# Reading a nanobody interface with a universal stress protein

The target is a universal stress protein from Halalkalicoccus jeotgali, possibly a single domain of it: MIVAAAIDGGRSSGHLVSEAAELADALGRELHVIHVMEQADMKQGTGDVEGPDARSIKQQAKDIAADTSSATSADFTPIGLIGQPVREVIEYTKVTI

The starting binder is a nanobody (VHH): QVKLEESGGGSVQAGGSLRLSCAASGHSFRNYDMGWFRQVPGKEREGVARISTSDGSTWYADSVRDRFTISQDNAKNTVYLQMNSLKLEDTAIYYCTLELGLSSDSYSFVFVWGQGTQVTVSS

Predicted starting complex, target first:
């Protein structure tokens, strides 16, 4: 199983990633840094769900996870998801070992 | 070294009791939540109970309220789930969880699952 660090991209996200990296190393687990693009944020674009490419939205979320974690010296896997943050992170962790 | 270890699962007749334990030792976080999720095969994992180890506040799913009690010991690295008046529908794999949340403004958190312990309730 992994250590999942869910981040919103705000000020404390880099600190959270650093603490999660220490935990992942101590547990001998991979660190996955996850940003979830919420449904409300998607609808602020050009209209309905069919407007934006879902792959493009996940890539934007993945880029946020990667950029927020760029100062950490530990290895990590950036992940972009779409949906409700807690639900999506829990679903992601259910299948990732 | 950090560890997250569950124990206390097993088989019990309906109406009986079990006590689950989870030890989360060796981490450096001062404030964290520990909790329990459960999974019935073929269904989604669901939250059961949670305790904030900093102030002792608790949360319970409606389906277990008044029957289950989550608590922590004085060491603050072990939590317990006392399960009373057990029903057939309480049969599941119970997972200990560690959650390290830092912000009230957003969803930033670290989430870790335990390995799971089986609870079986029979008639």
């Amino acid at each position: 199983m992994i250590v999942a660090a869910a981040i919103d991209g705000g000020r404390s996200s880099g600190h959270l990633v650093s603490e999660a990296a220490e935990l992942a190393d101590a547990l001998g687990r991979e660190l996955h840094v996850i940003h979830v693009m919420e449904q409300a944020d998607m609808k602020q674009g050009t209209g309905d769900v069919e407007g934006p490419d879902a792959r493009s939205i996940k890539q934007q979320a993945k880029d946020i996870a990667a950029d927020t974690s760029s100062a950490t010296s530990a290895d990590f896997t950036p992940i972009g998801l779409i949906g409700q943050p807690v639900r999506e992170v829990i679903e992601y962790t259910k299948v990732t070992i | 070294q950090v560890k997250l270890e569950e124990s206390g699962g097993g088989s019990v007749q309906a109406g009986g009791s079990l006590r689950l334990s989870c030890a989360a030792s060796g981490h450096s976080f001062r404030n964290y939540d520990m909790g329990w999720f459960r999974q019935v095969p073929g269904k989604e994992r669901e939250g059961v109970a949670r305790i904030s180890t900093s102030d002792g506040s608790t949360w319970y799913a409606d389906s277990v309220r008044d029957r289950f009690t989550i608590s922590q010991d004085n060491a603050k690295n072990t939590v317990y789930l006392q399960m009373n008046s057990l029903k057939l529908e309480d049969t599941a794999i119970y997972y200990c969880t560690l959650e390290l949340g830092l912000s009230s403004d957003s969803y930033s958190f670290v989430f870790v699952w335990g390995q799971g312990t089986q609870v079986t309730v029979s008639s």

The site on the target includes strand residues V3 to I7, the loop residue D8, and helical surfaces from S12 to L27 and from P85 to K94. The binder's CDR3 runs alongside the strand, with framework residues and CDR1 making contacts around it. Numbering is sequential along each chain and follows no antibody scheme.

Every structure and outcome here is computed, and none is measured. Each candidate mutates the parent sequence, meaning the best binder so far, and is compared with it.

## 1. F111->S

Binder F111 pairs its backbone with target A4 and rests its ring against I90. If the F111->S variant were built, would it be expected to outbind the parent sequence?

Result: Probably not; it would fall far short. The prediction finds no dependable binding pose. Serine can make the same backbone bond, so the likely loss is hydrophobic bulk against target I90.

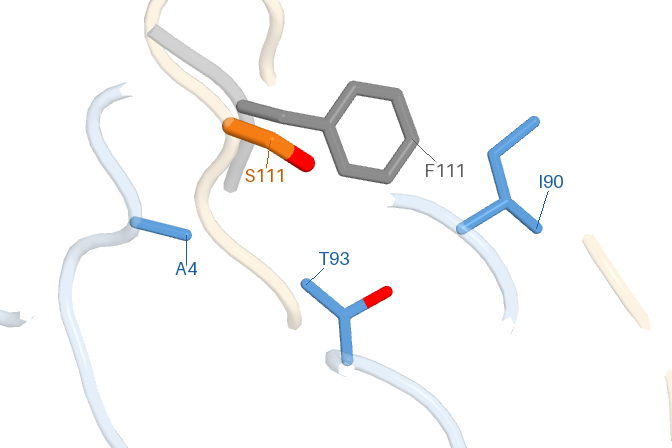
F111->S near target A4, I90 and T93, with the old side chain gray, the new one orange and target residues blue. Dashes in these pictures mark polar contacts in a single prediction; the text counts only contacts that most of the models share.

## 2. Y107->L + S108->A

Binder Y107 lies against target A6, I7, D8 and P85, hydrogen-bonding to H35 and the backbones of I7 and V36. Binder S108 hydrogen-bonds to target D8. Is the binder improved by Y107->L + S108->A?

Result: It appears not; predicted binding worsens sharply, and the complex becomes uncertain. An aromatic ring and both hydroxyls disappear together, so either mutation could be responsible.

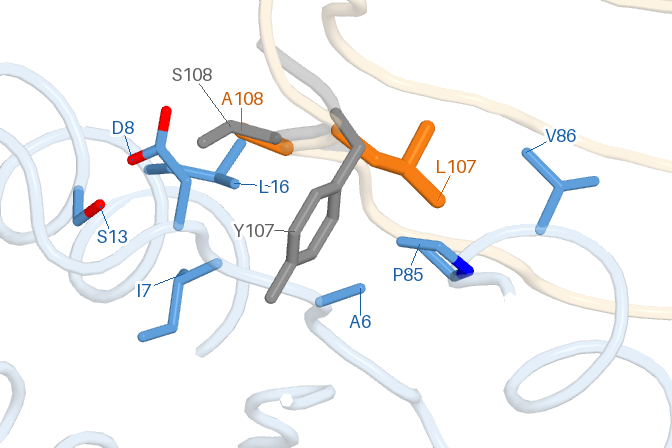
Y107->L + S108->A near target I7, D8 and P85.

## 3. L100->F + Y107->K + V112->L

Binder L100 grazes target L16 and L23, Y107 sits by I7, D8 and P85, and V112 meets V3. Could L100->F + Y107->K + V112->L tighten the modelled hold?

Result: No, a much looser hold is predicted, with no settled placement. Lysine might seem suited to acidic target D8, but it lacks the ring's flat surface. The two enlarged side chains may also crowd the interface.

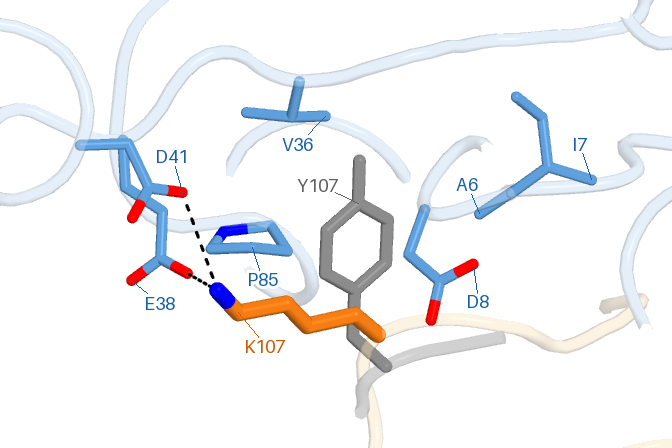
Y107->K near target D8, E38, D41 and P85.

## 4. F29->W + S108->W

Binder F29, in CDR1, leans on target E19, while S108 bonds to the side chain and backbone of target D8. Would F29->W + S108->W be expected to beat the parent sequence?

Result: Probably not; it would trail badly. No reliable complex emerges. Tryptophan may be too large for the polar spot beside target D8, though the CDR1 mutation could contribute.

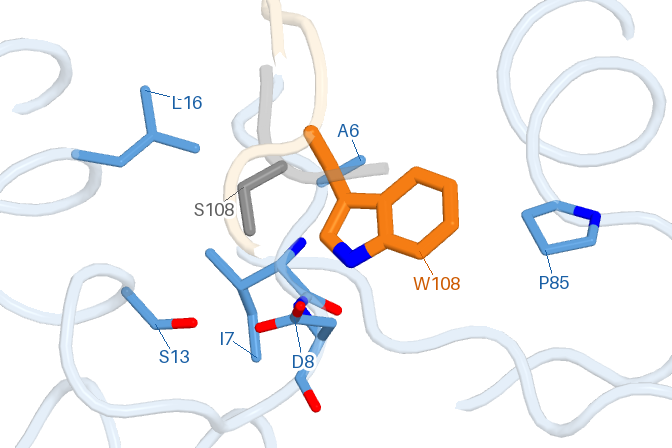
S108->W near target D8, S13 and L16.

## 5. S28->N + S108->T + F109->W

Binder S28 has no lasting contact, and S108 bonds to target D8. Binder F109 pairs its backbone with target A6 and nestles among A6, V86 and V89. Does S28->N + S108->T + F109->W improve the binder?

Result: It appears not; computed binding is far worse, and the pose is unresolved. Threonine's branch or tryptophan's larger ring could disturb the fit along the strand.

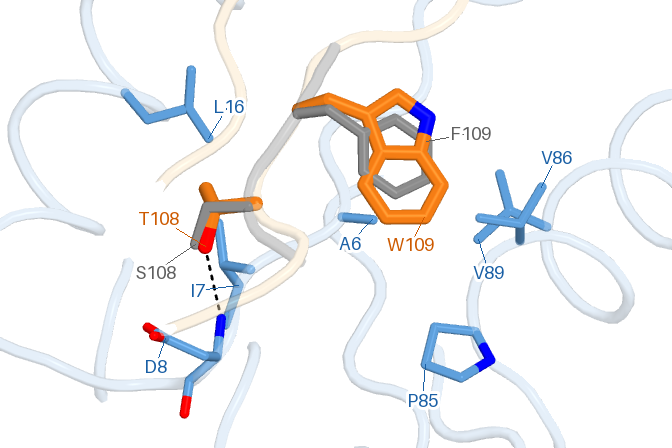
F109->W + S108->T near target A6, D8, V86 and V89.

## 6. Y107->F + S108->N

Binder Y107 offers a ring and hydrogen bonds around target I7, and S108 bonds only to target D8. Could Y107->F + S108->N give a tighter predicted hold?

Result: Yes, a tighter hold is predicted, and this becomes the parent sequence. Binder F107 loses the tyrosine's hydrogen bonds and just brushes target A6, I7, D8 and E38. Binder N108 keeps the D8 bonds, adds bonds to target S12 and S13, and touches L16. An amide both donates and accepts hydrogen bonds and reaches farther than serine's hydroxyl. That plausibly explains the gain, although the mutations are not separated.

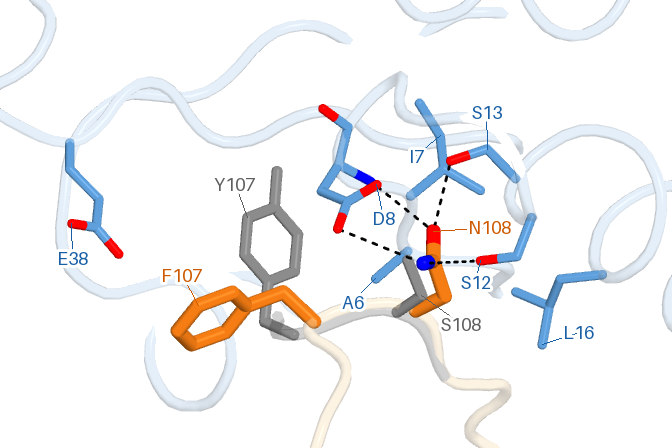
Y107->F + S108->N near target D8, S12, S13 and L16.

## 7. V110->I

Binder V110 sits against L16 and A20 on a target helix. If built, would the V110->I variant be expected to bind better than the parent sequence?

Result: Most likely, yes, and it is carried forward. Binder I110 keeps both contacts and also reaches target E19. Isoleucine retains the branching that suits a strand, and its extra carbon probably fills space against the helix.

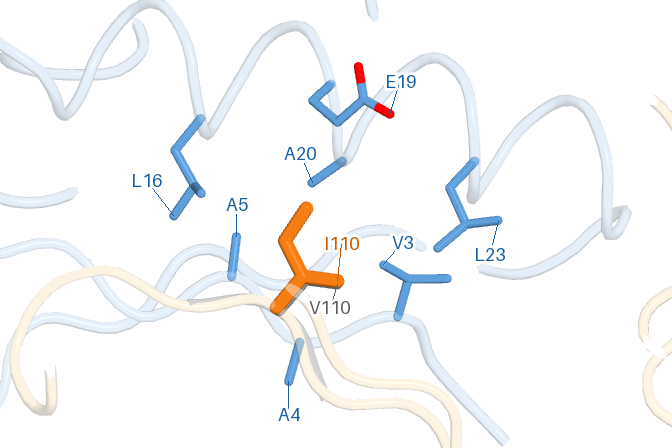
V110->I near target L16, E19, A20 and L23.

## 8. F29->Y + E99->Q + F107->Y

In the current parent's model, binder F29 and E99 have no consistent contacts. Binder F107 here pairs its backbone with target D8 and lies against D8, E38 and P85. Is the binder improved by F29->Y + E99->Q + F107->Y?

Result: It appears so; predicted binding improves, and all three mutations join the parent sequence. Binder Y29 rests on target E19, Q99 skims V86, and the restored Y107 covers I7, D8 and P85. Binder N108 also engages target S12 and S13 more closely. Removing a negative charge may help against this acidic target, but no single mutation can take the credit.

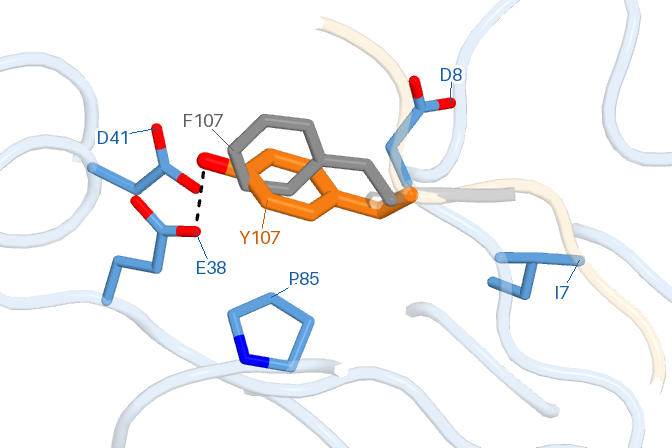
F107->Y near target I7, D8, E38 and P85.

## 9. Y29->H + N108->T + V112->F

Binder Y29 touches target E19, N108 bonds to D8, S12 and S13, and V112 meets V3. Could Y29->H + N108->T + V112->F strengthen the modelled grip?

Result: No, the predicted grip is far looser, with no trustworthy pose. Threonine probably cannot span the amide's partners, and phenylalanine may crowd target V3. Histidine's part is unknown.

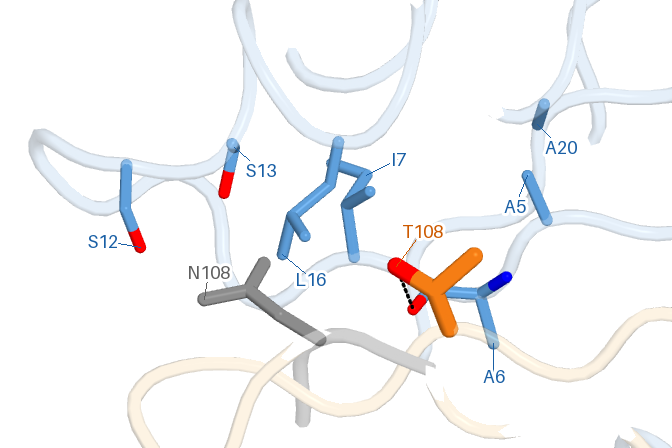
N108->T near target S12, S13 and L16.

## 10. N108->Y + V112->D

Binder N108 links target D8 to the nearby helix, and V112 makes a nonpolar contact with target V3. Would N108->Y + V112->D be expected to surpass the parent sequence?

Result: Probably not; it would fall well behind, and its placement is uncertain. A large ring in a compact polar site and a charge against a valine are both plausible causes.

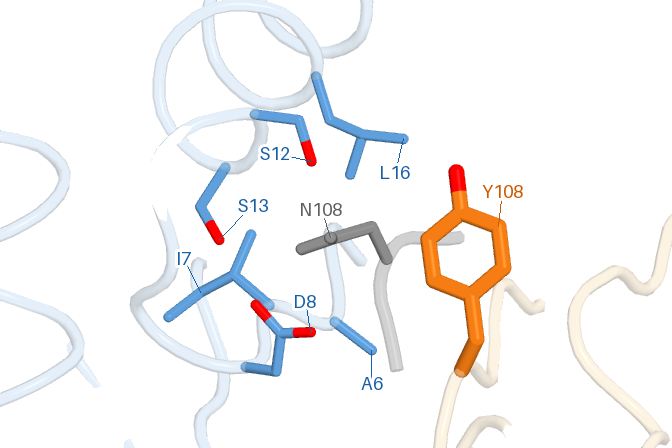
N108->Y near target D8, S12, S13 and L16, with the variant laid onto the parent's pose.

## 11. I110->Q + F111->P

Binder I110 lies against target L16, E19 and A20. Binder F111 pairs with the backbone of target A4 and covers I90 and T93. Does I110->Q + F111->P make a better binder?

Result: It appears not; predicted binding drops steeply, leaving no convincing complex. Proline has no backbone NH and tends to break strand pairing, while glutamine brings a polar group to a largely hydrophobic patch. Either could suffice.

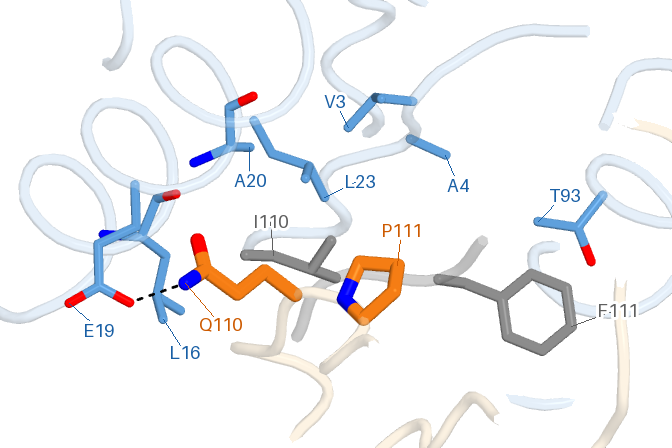
I110->Q + F111->P near target A4, L16, A20 and T93.

## 12. S106->H + Y107->F

Binder S106 grazes target D8, and Y107 rests on I7, D8 and P85. Could S106->H + Y107->F tighten the computed hold?

Result: No, the predicted hold stays similar, and the parent sequence stands. Binder H106 finds no regular partner, F107 lightly touches target A6, I7, D8 and E38, and N108 loses its packing against target S13. The tyrosine hydroxyl seems dispensable here.

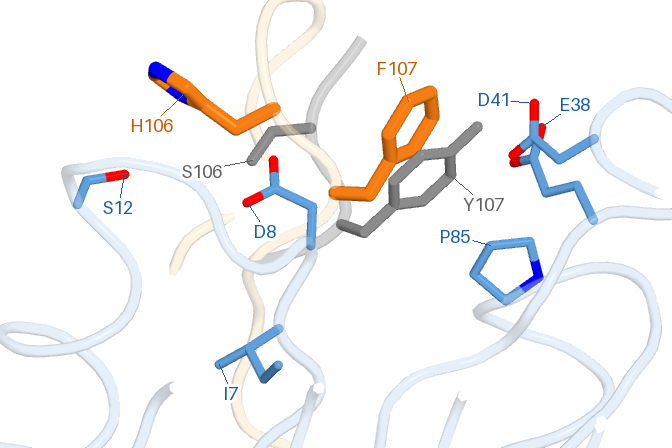
Y107->F + S106->H near target I7, D8, E38 and P85.

## 13. N108->D + F109->Y + F111->L

Binder N108 bonds to target D8, S12 and S13. Binder F109 sits among target A6, P85, V86 and V89, and F111 covers I90 and T93. Would N108->D + F109->Y + F111->L be expected to outbind the parent sequence?

Result: Probably not; it would fall short. Binder D108 still bonds to target S13 and the D8 backbone, but loses S12 and brings its negative charge close to D8's. Binder Y109 keeps only target A6, while L111 retains its contacts and adds V89. Elsewhere, binder L102 gains target H15 and L16, but Y107 loses D8 and P85, and F37 loses K94. Charge repulsion and poorer packing at binder 109 are likely costs.

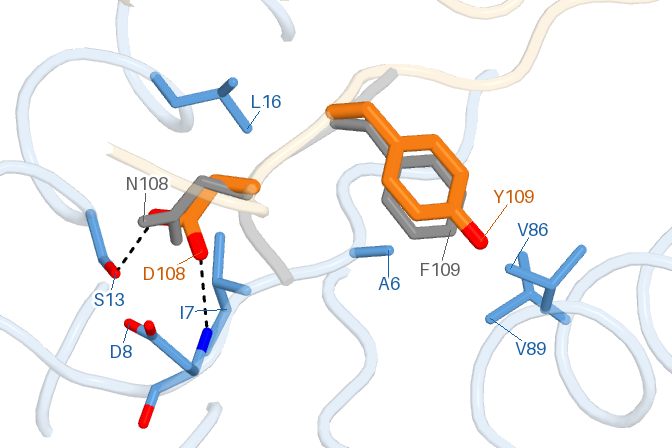
N108->D + F109->Y near target D8, S13, V86 and V89.

## 14. S28->G

Binder S28 now just brushes target E19. Is the binder improved by S28->G?

Result: It appears not; predicted binding is about the same, so the mutation is not kept. Binder G28 makes no persistent contact, while binder V2 picks up target A26. This peripheral serine probably contributes little.

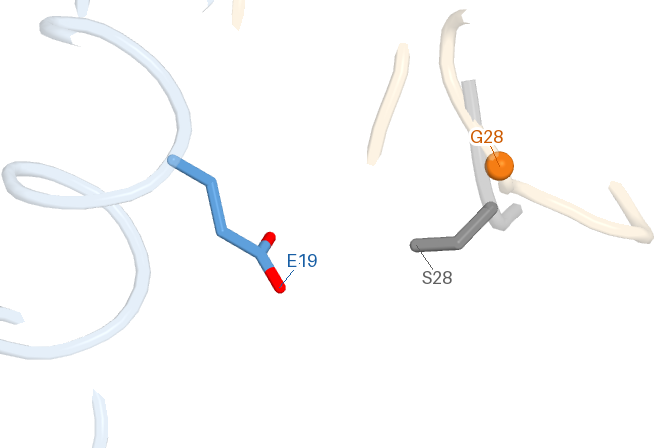
S28->G near target E19.

## 15. Y107->F + F111->K

Binder Y107 lies over target I7, D8 and P85, and F111 over I90 and T93. Could Y107->F + F111->K give a firmer modelled hold?

Result: No, a much weaker hold is predicted, without a dependable pose. Since F107 is tolerated in candidate 12, suspicion falls on lysine, which puts a charge beside hydrophobic target I90.

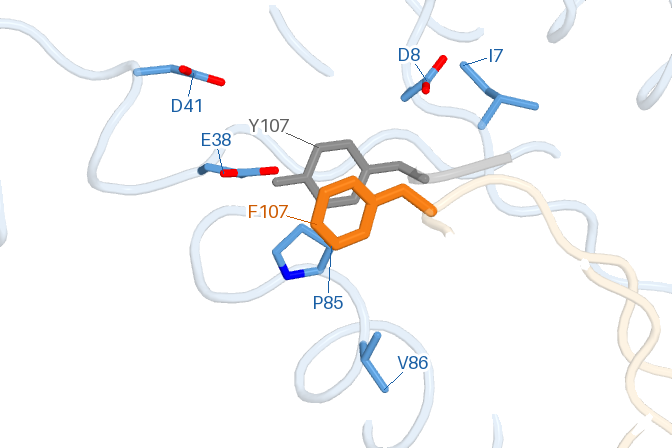
Y107->F near target I7, D8 and P85.

## 16. N108->S + F111->L

Binder N108 bridges target D8, S12 and S13, while F111 leans on I90 and T93. If built, would N108->S + F111->L be expected to beat the parent sequence?

Result: Probably not; it would fall far short. Binder S108 bonds only to target D8, giving up S12, S13 and L16. Binder L111 keeps the ring's partners, and binder R45 and I110 gain target I97 and L23, respectively. The shrunken network at 108 is the visible loss, although leucine may also fill its space less well.

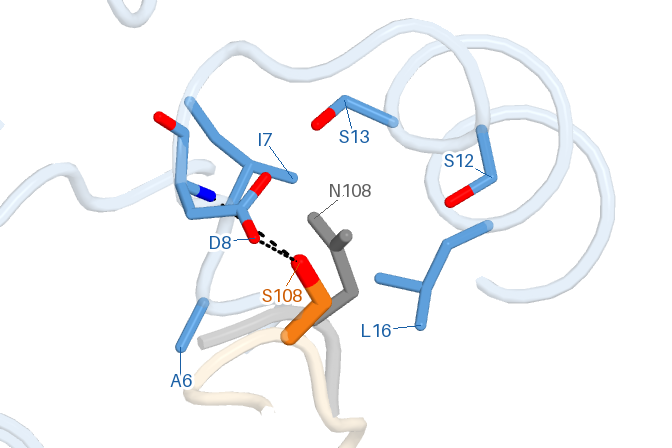
N108->S near target D8, S12, S13 and L16.

## 17. Y29->F + Y107->F + N108->M

Binder Y29 meets target E19, Y107 rests by D8 and P85, and N108 bonds to D8, S12 and S13. Does Y29->F + Y107->F + N108->M improve the binder?

Result: It appears not; computed binding is far poorer, and the binder has no clear placement. Both phenylalanines occur in earlier parents, which points toward methionine and its inability to reproduce the amide's hydrogen bonds.

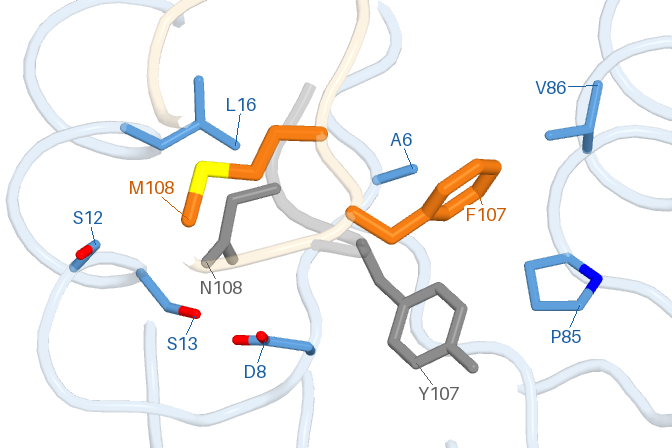
Y107->F + N108->M near target D8, S12, S13 and P85.

## 18. N108->D + F109->I

Binder N108 bonds around target D8, and the F109 ring contacts target A6, P85, V86 and V89. Could N108->D + F109->I tighten the predicted grip?

Result: No, a far looser grip is predicted. Binder D108 again sits near the like charge of target D8 and loses S12. Binder I109 keeps its backbone bond to target A6 but none of the ring's packing. Strand pairing apparently needs side-chain support.

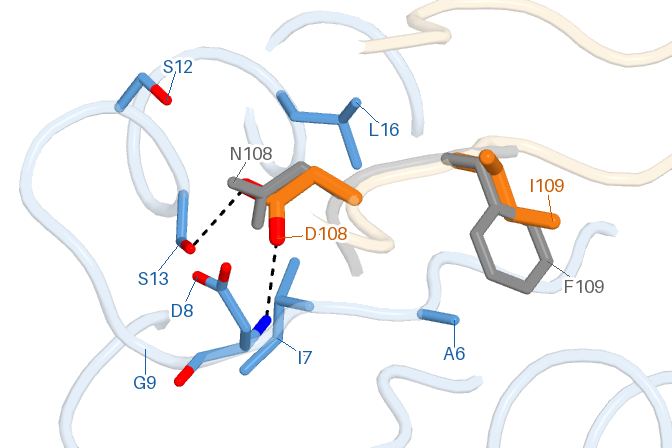
N108->D + F109->I near target A6, D8, S12 and S13.

## 19. S28->T + L102->Y + F111->W

Binder S28 and L102 skim target E19 and V86, respectively. Binder F111 pairs with target A4 and covers I90 and T93. Would S28->T + L102->Y + F111->W be expected to outdo the parent sequence?

Result: Probably not; they would be about even, and the parent stays. Binder T28 still grazes target E19, and Y102 has no stable contact. Binder W111 keeps the old contacts, reaches target V89 and hydrogen-bonds to T93. There seems to be room for a larger ring, though these extra contacts bring no net gain in this combination.

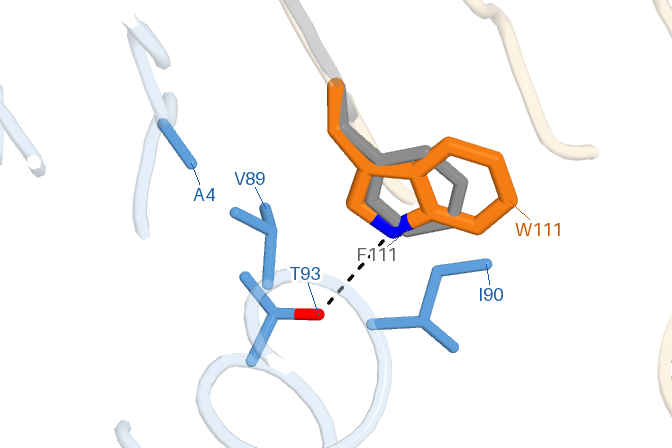
F111->W near target A4, V89, I90 and T93.

## What the predictions favor

The best binder is candidate 8: QVKLEESGGGSVQAGGSLRLSCAASGHSYRNYDMGWFRQVPGKEREGVARISTSDGSTWYADSVRDRFTISQDNAKNTVYLQMNSLKLEDTAIYYCTLQLGLSSDSYNFIFVWGQGTQVTVSS

It differs from the start by F29->Y + E99->Q + S108->N + V110->I. Its predicted binding is far better, and its interface is modelled with confidence.

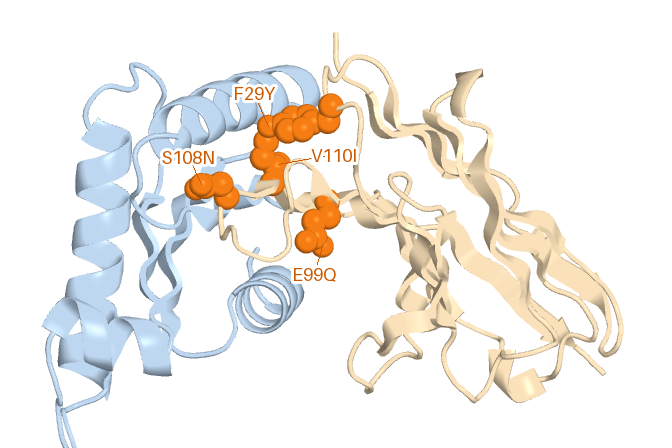
The whole final complex, with the target pale blue, the binder pale orange and side chains that differ from the start as orange spheres.

The predictions favor a CDR3 that pairs with the target strand, through binder 109 to A6 and binder 111 to A4. At binder 107 they favor an aromatic ring near target D8 and P85, either tyrosine or phenylalanine. At binder 108 they favor asparagine, compact and neutral, bonding to target D8, S12 and S13.

The next binder positions call for hydrophobic side chains: phenylalanine at 109 against target V86 and V89, isoleucine at 110 against L16 and A20, and phenylalanine or tryptophan at 111 over I90 and T93. Binder V112 against target V3 is best left alone, though its replacements appear only in combinations. Around this core, binder Y29 meets target E19, and framework residues F37, R45 and W113 meet the helix around target K94. Binder 28, 102 and 106 seem more forgiving.

The predictions disfavor a negative charge or a bulky side chain at binder 108, any tested replacement of the ring at 109, and small, charged or proline residues at 111. Most of these warnings come from combined mutations and remain inferences; the isolated evidence is the predicted gain from V110->I and the large predicted loss from F111->S.